A nanobody against the FMN reductase NtaB, swap by swap

The starting design is a nanobody that sits with all three complementarity-determining regions (CDRs) and part of its framework against NtaB, an NADH-dependent FMN reductase from Alphaproteobacteria. All structures and binding outcomes here come from computation, not measurement.

Target sequence: MKTVTPGPGSERSYRDALGRFATGVTVVTTAGPDGPMAITANSFSSLSLDPPLVLWAPAKSSRRYQLFCDTPRFAIHVLADDQLPVALHFARTGHDFAPMDWEVGPDGLPLLRHFAARFDCTRHDVHDGGDHAIVVGRVNDVTIGDADPLVFANGEYGRFSLGL

Starting nanobody sequence: EVQLVESGGGLVQPGRSLTLSCAASGFTDGINAMGWYRQAPGKQRELVAAISRALANYADSVKGRFTISRDNAKNSIYLQMNSLRPEDTALYYCAAEDILAQAGYWGQGTQVTVSS

In silico complex, binder last:
């Protein structure tokens, strides 16, 4: 058992501790002034059932940060377990949708066609979260795919399994 | 800052094999996944393969012919390309991802040309 204080020199240990909490992996999309924009993140959480609220946290260091804080509409795609390449792609580039199977939704929202689940949101609120913001979305619609989710745990990507 | 350096590209005949390498340097402790993309002249950049320590995924066009692997000790990945076809001709880019920082990196690419 190891105890560390977060800060310079313990960044790896702090990341290891964060990794003990298994998450899904998401791609968040929105319409930007120059076309569709996306970003890979694993900061998604449920928040409220009534009203139906979720949250995620864009990094202030990202060039995409301000768009995702300001945008009135966005979609959060929980990635399927065969979509590690998509996660890698939108970690680097937000603009390049050409290699993706995607469509424009009725109100201009860019939507990926493959996912484990998709949350179509209106921005509800934005809060300061240190080197990230906390973006709260009101869920207008949810679409549940057939695929199992891509999992992130212990600093590693994996698959979901019910068995031992 | 992470830097990625690709190597192993070249001119090969159809049906032959080639192995690409990519070495990561800099702050590599945060890298969660790496992979390969390619871009042919006049075409869009496309996903080829991605790998973490436990998971590998491939584009349909390369399944069964290409194998991605990772050497965590060297912070390196490899792409074994078998049964090469003229349509595999492209500039191949190494990519890496740090999900907590919401950051991604690409190398400058290595050219693969499949031609008789």
């Amino acid at each position: 058992m190891k105890t560390v204080t977060p800060g310079p020199g313990s960044e790896r240990s702090y990341r290891d501790a964060l990794g003990r909490f298994a998450t899904g992996v998401t791609v968040v999309t929105t319409a930007g002034p120059d076309g569709p924009m996306a970003i890979t993140a694993n900061s998604f959480s449920s928040l409220s059932l009534d009203p139906p609220l979720v949250l995620w946290a864009p990094a202030k260091s990202s060039r995409r940060y301000q768009l995702f804080c300001d945008t009135p509409r966005f979609a959060i795609h929980v990635l399927a377990d065969d979509q590690l390449p998509v996660a890698l792609h939108f970690a680097r580039t937000g603009h390049d949708f050409a290699p993706m199977d995607w469509e424009v939704g009725p109100d201009g929202l860019p939507l990926l066609r493959h996912f484990a689940a998709r949350f179509d949101c209106t921005r509800h609120d934005v809060h300061d979260g240190g080197d990230h913001a906390i973006v709260v979305g009101r869920v207008n619609d949810v679409t549940i795919g057939d695929a199992d989710p891509l999992v992130f745990a212990n600093g590693e990507y994996g698959r979901f399994s019910l068995g031992l | 800052e992470v830097q990625l350096v690709e190597s192993g590209g070249g001119l090969v005949q159809p049906g032959r094999s080639l192995t690409l390498s990519c070495a990561a340097s800099g702050f590599t402790d945060g890298i969660n996944a790496m992979g390969w993309y390619r871009q042919a002249p006049g075409k869009q950049r496309e996903l080829v393969a991605a790998i973490s320590r436990a998971l590998a995924n491939y584009a349909d066009s390369v399944k069964g012919r290409f194998t991605i692997s990772r050497d965590n000790a060297k912070n390196s990945i490899y792409l074994q390309m078998n049964s090469l076809r003229p349509e595999d001709t492209a500039l191949y880019y190494c990519a890496a991802e740090d999900i907590l920082a919401q950051a991604g990196y690409w190398g400058q690419g290595t050219q693969v040309t499949v031609s008789s």

Residues are numbered sequentially along each chain, not by an antibody scheme. In the binder's CDR3, Ile99 nestles among target Val25, Thr40, Ala41, Asn42, Phe152 and Tyr157, while Asp98 forms a salt bridge with target Arg15. CDR1 reaches target Arg12, Phe152 and Tyr157. CDR2 covers target Leu84, Pro85 and the stretch from Glu156 to Arg159, and the framework leans on the target helix bearing Leu88 and Arg92.

Each design makes one or more swaps in the parent sequence, meaning the best binder so far, and is compared with it.

Asn32→Thr, in CDR1, is computed to be neutral. Asparagine lies against target Phe152 and Tyr157, whereas threonine keeps only Phe152. Contact with the tyrosine from this position seems dispensable, and the parent sequence stays as it is.

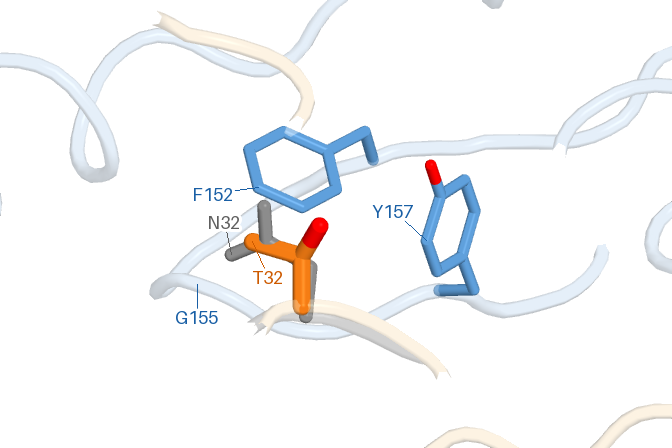
Asn32→Thr beside target Phe152, Gly155 and Tyr157, with the old side chain gray, the new one orange and target residues blue. The close-ups each come from a single predicted structure, whose polar contacts are dashed; the text counts only contacts that most of the models share.

Together, Asn57→Asp, Leu100→Asn and Gly104→Pro are computed to be strongly unfavorable. In the parent, Asn57 touches target Asp82 and Pro85, Leu100 rests on target Arg15, and Gly104 shares a backbone hydrogen bond with target Ala91. The variant cannot be placed reliably on the target. Aspartate may repel target Asp82, and proline may disrupt the backbone bond, but their effects cannot be separated.

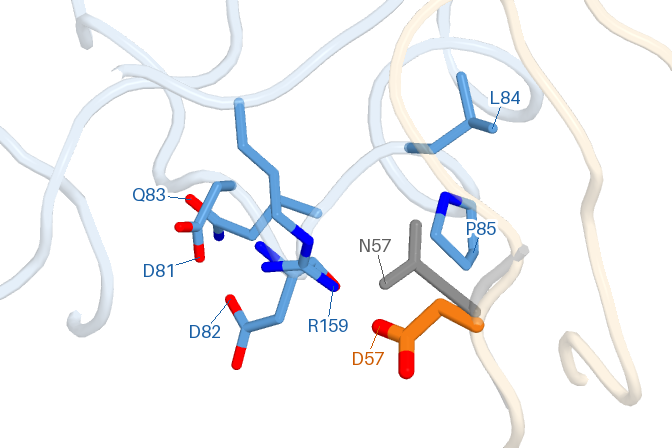
Asn57→Asp, overlaid on the parent's pose, near target Asp81, Asp82 and Pro85.

A design combining Ala33→Ser, Ala50→Ser and Ser52→Arg is computed to be highly unfavorable. Originally, Ala33 meets target Tyr157, Ala50 meets target Leu84 and Pro85, and Ser52 hydrogen-bonds to the backbone of that same tyrosine. No dependable binding arrangement emerges for the variant. Arginine may be too bulky here, or the added hydroxyls may suit these largely nonpolar neighbors poorly.

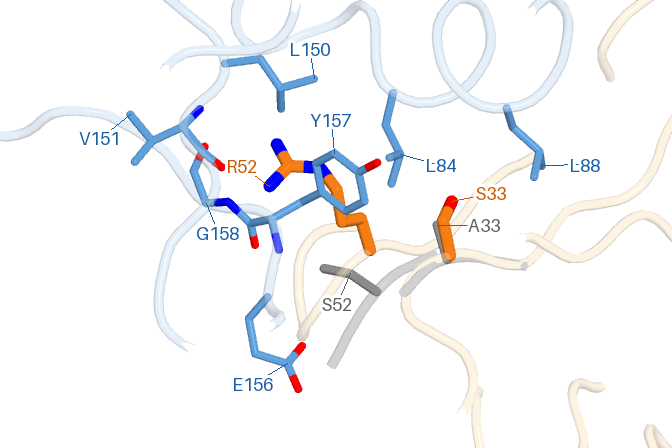
Ser52→Arg and Ala33→Ser, overlaid on the parent's pose, with target Leu84, Leu88, Glu156 and Tyr157.

For Ala103→Tyr in CDR3, the computed effect is strongly unfavorable. The alanine only grazes target Ala91, yet with tyrosine the binder's placement becomes uncertain. A residue with little contact may still have no room around it for a large ring.

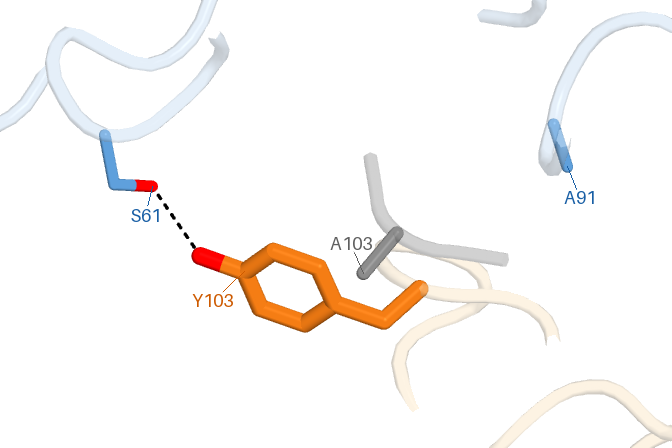
Ala103→Tyr with target Ser61 and Ala91.

Next door, Gly104→Trp is computed to be very unfavorable. Glycine pairs its backbone with that of target Ala91, while the tryptophan design has no trustworthy pose. That close approach probably depends on glycine's lack of a side chain, or on backbone angles that other residues adopt poorly.

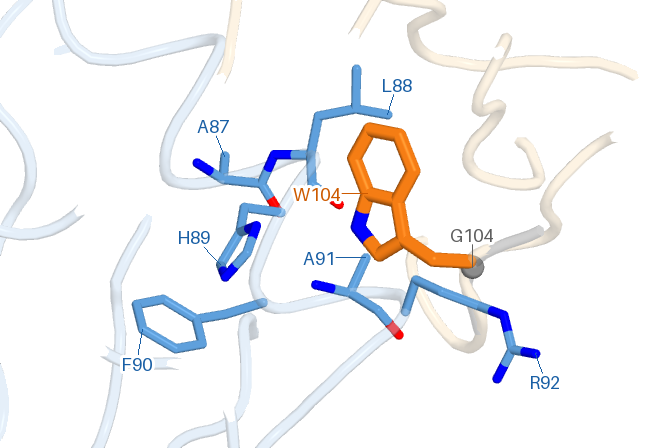
Gly104→Trp, overlaid on the parent's pose, against target residues Ala87 through Arg92.

The CDR3 swap Ala101→Lys makes essentially no computed difference. Alanine brushes target Arg15, Ala59 and Ser61. Lysine brings a positive charge near that arginine, while binder Tyr37 gains a hydrogen bond to target His89. The flexible lysine may ease the repulsion by reaching into solvent. The swap is not kept.

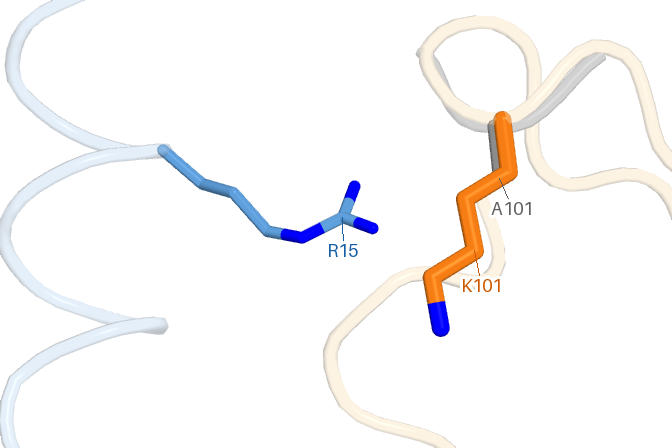
Ala101→Lys beside target Arg15.

In CDR1, Asp29→Phe is computed to be favorable. Aspartate forms a salt bridge with target Arg12, whereas phenylalanine lies across target Glu11, Arg12 and Arg15. These charged helix residues have hydrocarbon stems, and covering them with a ring plausibly outweighs an ion pair that must compete with water. Phe29 joins the parent sequence.

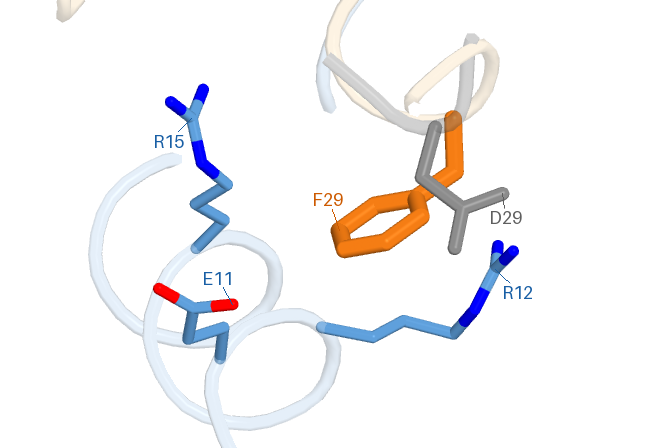
Asp29→Phe with target Glu11, Arg12 and Arg15.

Leu100→Ile, in CDR3, is computed to be unfavorable. Both isomers rest on target Arg15, and binder Tyr37 and Ala95 even gain contact with target Arg92. The contacts do not explain the loss, and leucine stays.

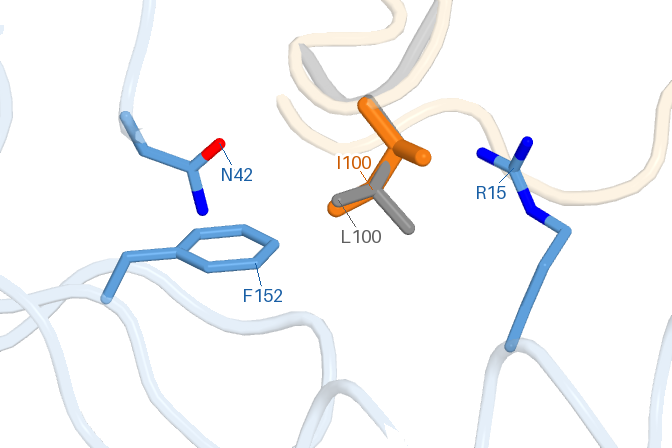
Leu100→Ile with target Arg15, Asn42 and Phe152.

With Glu97→Tyr, the computed result is strongly unfavorable. This CDR3 glutamate touches target Ala91 and hydrogen-bonds to target Tyr157. The variant finds no convincing placement, perhaps because a rigid ring does not fit between the target's helix and its tyrosine.

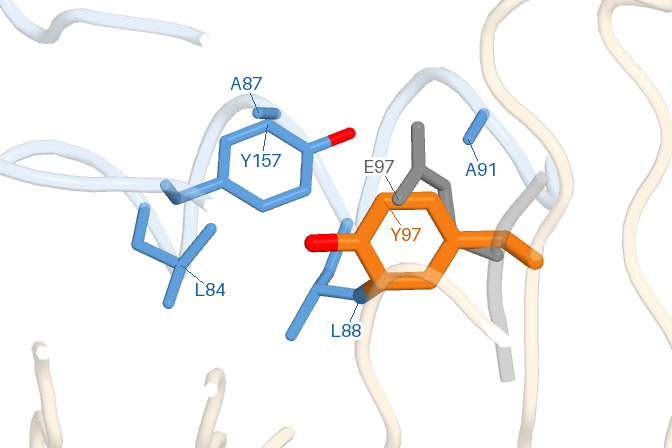
Glu97→Tyr among target Leu84, Ala87, Leu88, Ala91 and Tyr157.

Ser52→Ala, Ile99→Glu and Gly104→Arg are jointly computed to be highly unfavorable. In the parent, Ser52 meets target Tyr157, Ile99 fills the pocket around target Val25 and Phe152, and Gly104 bonds to target Ala91. The new contacts cannot be assigned with confidence. Burying a charge in that pocket and losing the glycine are both plausible costs, though neither is isolated here.

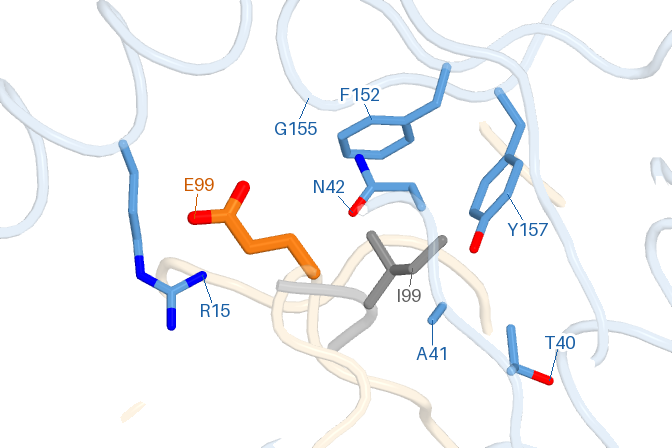
Ile99→Glu, overlaid on the parent's pose, among target Thr40, Ala41, Asn42, Phe152 and Tyr157.

The CDR2 swap Asn57→Gln is computed to be favorable. In the current parent, asparagine hydrogen-bonds to the backbone of target Asp82 and touches Pro85. Glutamine instead bonds to the backbones of target Asp81 and Leu84 while lying against Asp82 and Pro85. Its extra methylene apparently lets the neutral amide reach better partners where this acidic loop enters the helix. Gln57 is carried forward with Phe29.

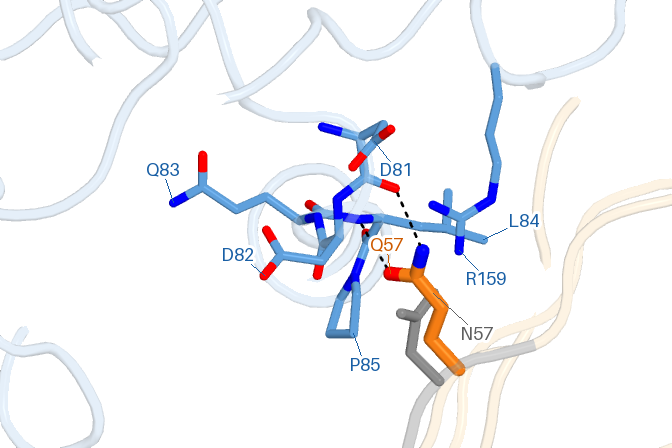
Asn57→Gln beside target residues Asp81 through Pro85.

Combining Asn32→Asp, Ala54→Ser and Ala101→Lys gives an unfavorable computed outcome. In this parent, Asn32 contacts target Phe152 and Tyr157 and hydrogen-bonds to the backbone of target Gly155; aspartate retains only Phe152. Binder Ala54 has no steady partner, but serine bonds to target Glu156. The lysine again approaches target Arg15, and binder Arg45 nears the like charge of target Arg92. The new bond seemingly cannot offset the other changes.

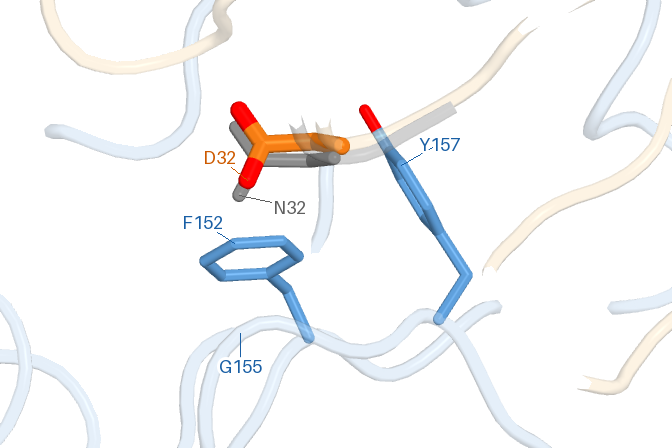
Asn32→Asp with target Phe152, Gly155 and Tyr157.

On its own, Asn32→Asp is computed to be unfavorable. The position again loses target Tyr157 and the bond to Gly155, possibly because aspartate's side chain cannot donate a hydrogen bond. Elsewhere, binder Phe29 leaves target Arg12, binder Leu55 leaves target Arg159, and binder Ser52 loses its bond to the target Tyr157 backbone. This swap alone is therefore enough to set this parent back.

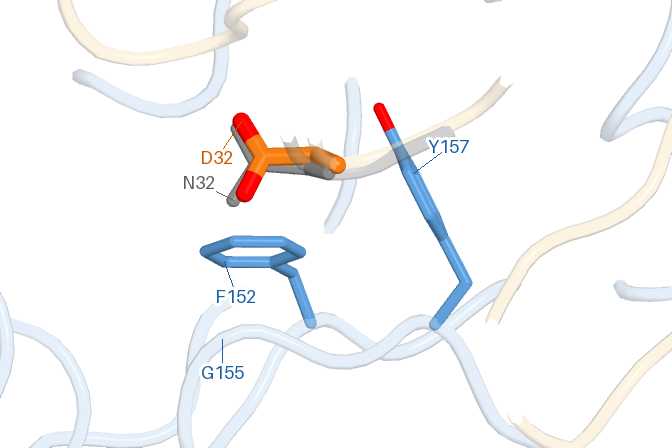
The single swap Asn32→Asp near target Phe152, Gly155 and Tyr157.

Taken alone, Ala54→Ser is computed to be neutral. Where alanine makes no lasting contact, serine hydrogen-bonds to target Glu156 through both backbone and side chain. Binder Ser52 also bonds to that glutamate, while binder Leu55 loses target Arg159. The new bonds may merely replace bonds to water, and Ala54 remains.

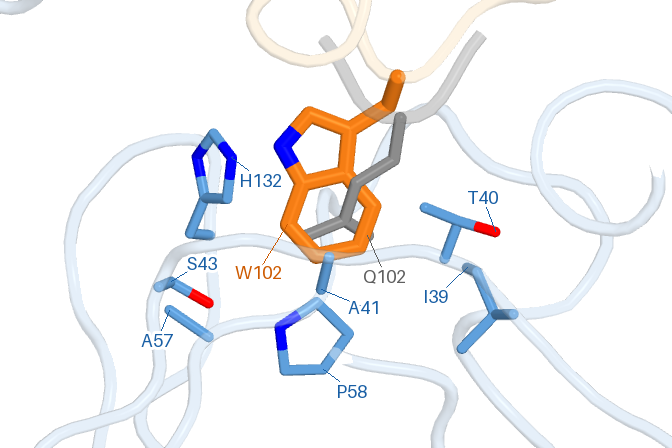
Ala54→Ser beside target Glu156.

The design carrying Ala50→Trp, Gln57→Met and Gln102→Trp is computed to be strongly unfavorable. In the parent, Ala50 sits against target Leu84 and Pro85, and Gln57 bonds to the nearby target backbone. Binder Gln102 bonds to the backbones of target Ala57 and Ala59 while touching Ile39, Ala41 and Pro58. The variant's position on the target is unresolved. Crowding by the tryptophans and loss of the glutamine amides could each contribute.

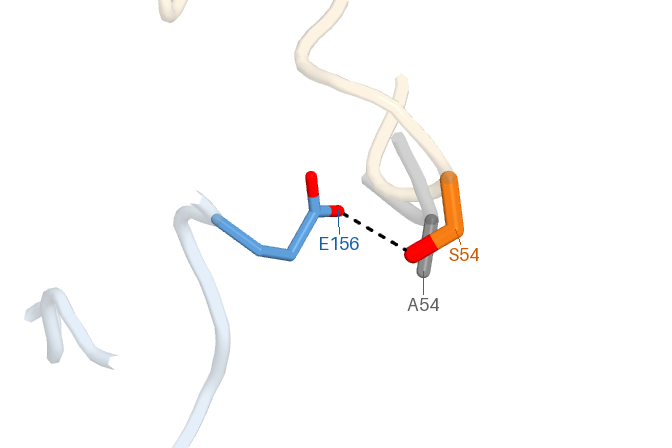
Gln102→Trp among target Ile39, Ala41, Ala57 and Pro58.

Made together, Asn32→Asp, Glu97→Met and Leu100→Arg are computed to be favorable. Methionine gives up glutamate's hydrogen bond to target Tyr157 and settles on the nonpolar helix face of target Ala87, Leu88 and Ala91. Binder Asp32 now bonds to that tyrosine in place of asparagine's bond to target Gly155, and still touches target Phe152. Arginine trades leucine's contact with target Arg15 and backbone bond to target His132 for contact with target Leu18 and a bond to its backbone. Binder Ser52 and Leu55 lose some contacts.

Why might aspartate be acceptable now? Binder positions 32 and 97 both border target Tyr157 in the parent, so removing the glutamate may relieve repulsion between two acids and free the tyrosine's hydroxyl. This is an inference, and no single swap can take the credit. All three enter the parent sequence.

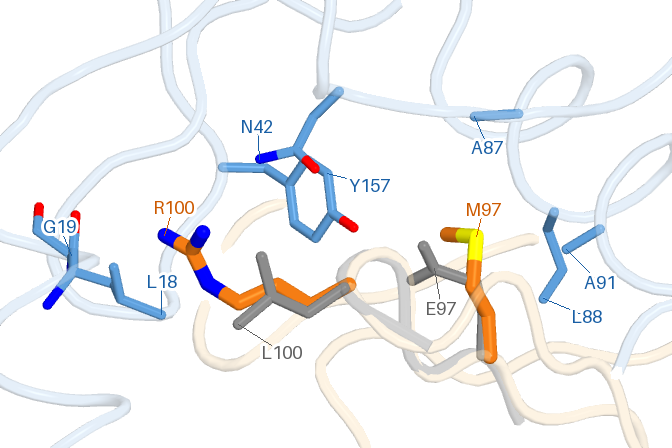
Glu97→Met and Leu100→Arg with target Leu18, Ala87, Leu88, Ala91 and Tyr157.

Asp32→Gly leaves the computed outcome about unchanged. Glycine gives up the contact with target Phe152 and the bond to Tyr157, only skimming target Gly155 through Tyr157. Neighbors may compensate: binder Ala33 reaches target Leu84, and binder Ser52 regains its bond to the tyrosine's backbone, although binder Phe29 and Ala95 lose some contact. The aspartate side chain thus appears inessential, but the parent sequence is retained.

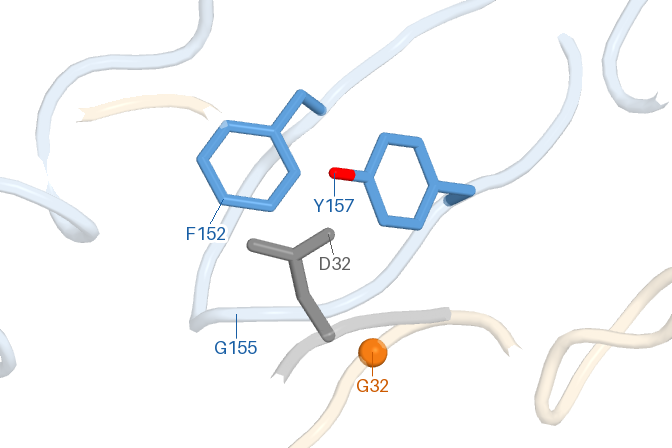
Asp32→Gly near target Phe152, Gly155 and Tyr157.

The best design overall carries Asp29→Phe, Asn32→Asp, Asn57→Gln, Glu97→Met and Leu100→Arg. It is computed to be far more favorable than the start, and its interface is predicted with confidence.

Final nanobody sequence: EVQLVESGGGLVQPGRSLTLSCAASGFTFGIDAMGWYRQAPGKQRELVAAISRALAQYADSVKGRFTISRDNAKNSIYLQMNSLRPEDTALYYCAAMDIRAQAGYWGQGTQVTVSS

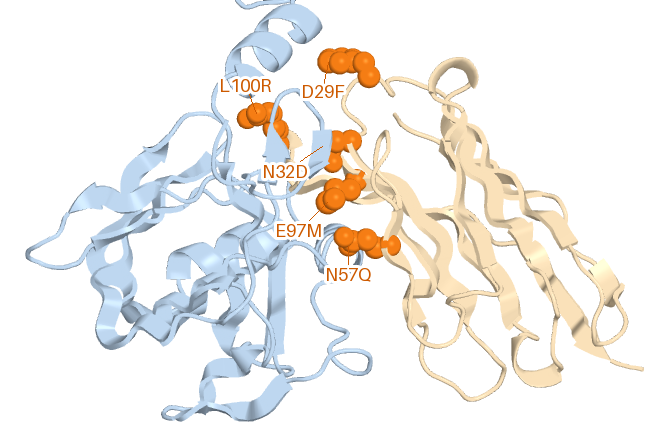
The whole final complex, with the target pale blue, the binder pale orange and side chains that differ from the start as orange spheres.

Against this target, the predictions favor phenylalanine at binder position 29, lying across the charged side chains around target Arg12, and glutamine at binder position 57, reaching the backbone around target Asp81 and Leu84. They also favor, as a set, flexible nonpolar Met97 on the target Leu88 helix, long Arg100 reaching target Leu18, and Asp32, for which glycine serves about as well. Binder Ile99 in its pocket, Gln102 and Gly104 on the target backbone, and the salt bridges from Asp98 to target Arg15 and Arg53 to target Glu156 appear to carry much of the remaining interface, though of these only Gly104 is swapped alone.

The predictions disfavor large aromatic residues at binder positions 97, 103 and 104, isoleucine at 100, and aspartate at 32 while Glu97 remains. Less certainly, since the evidence comes from combined swaps, they argue against a negative charge at 99 and bulk at 50, 52 or 102. Extra hydrogen bonds to target Glu156 bring no predicted gain.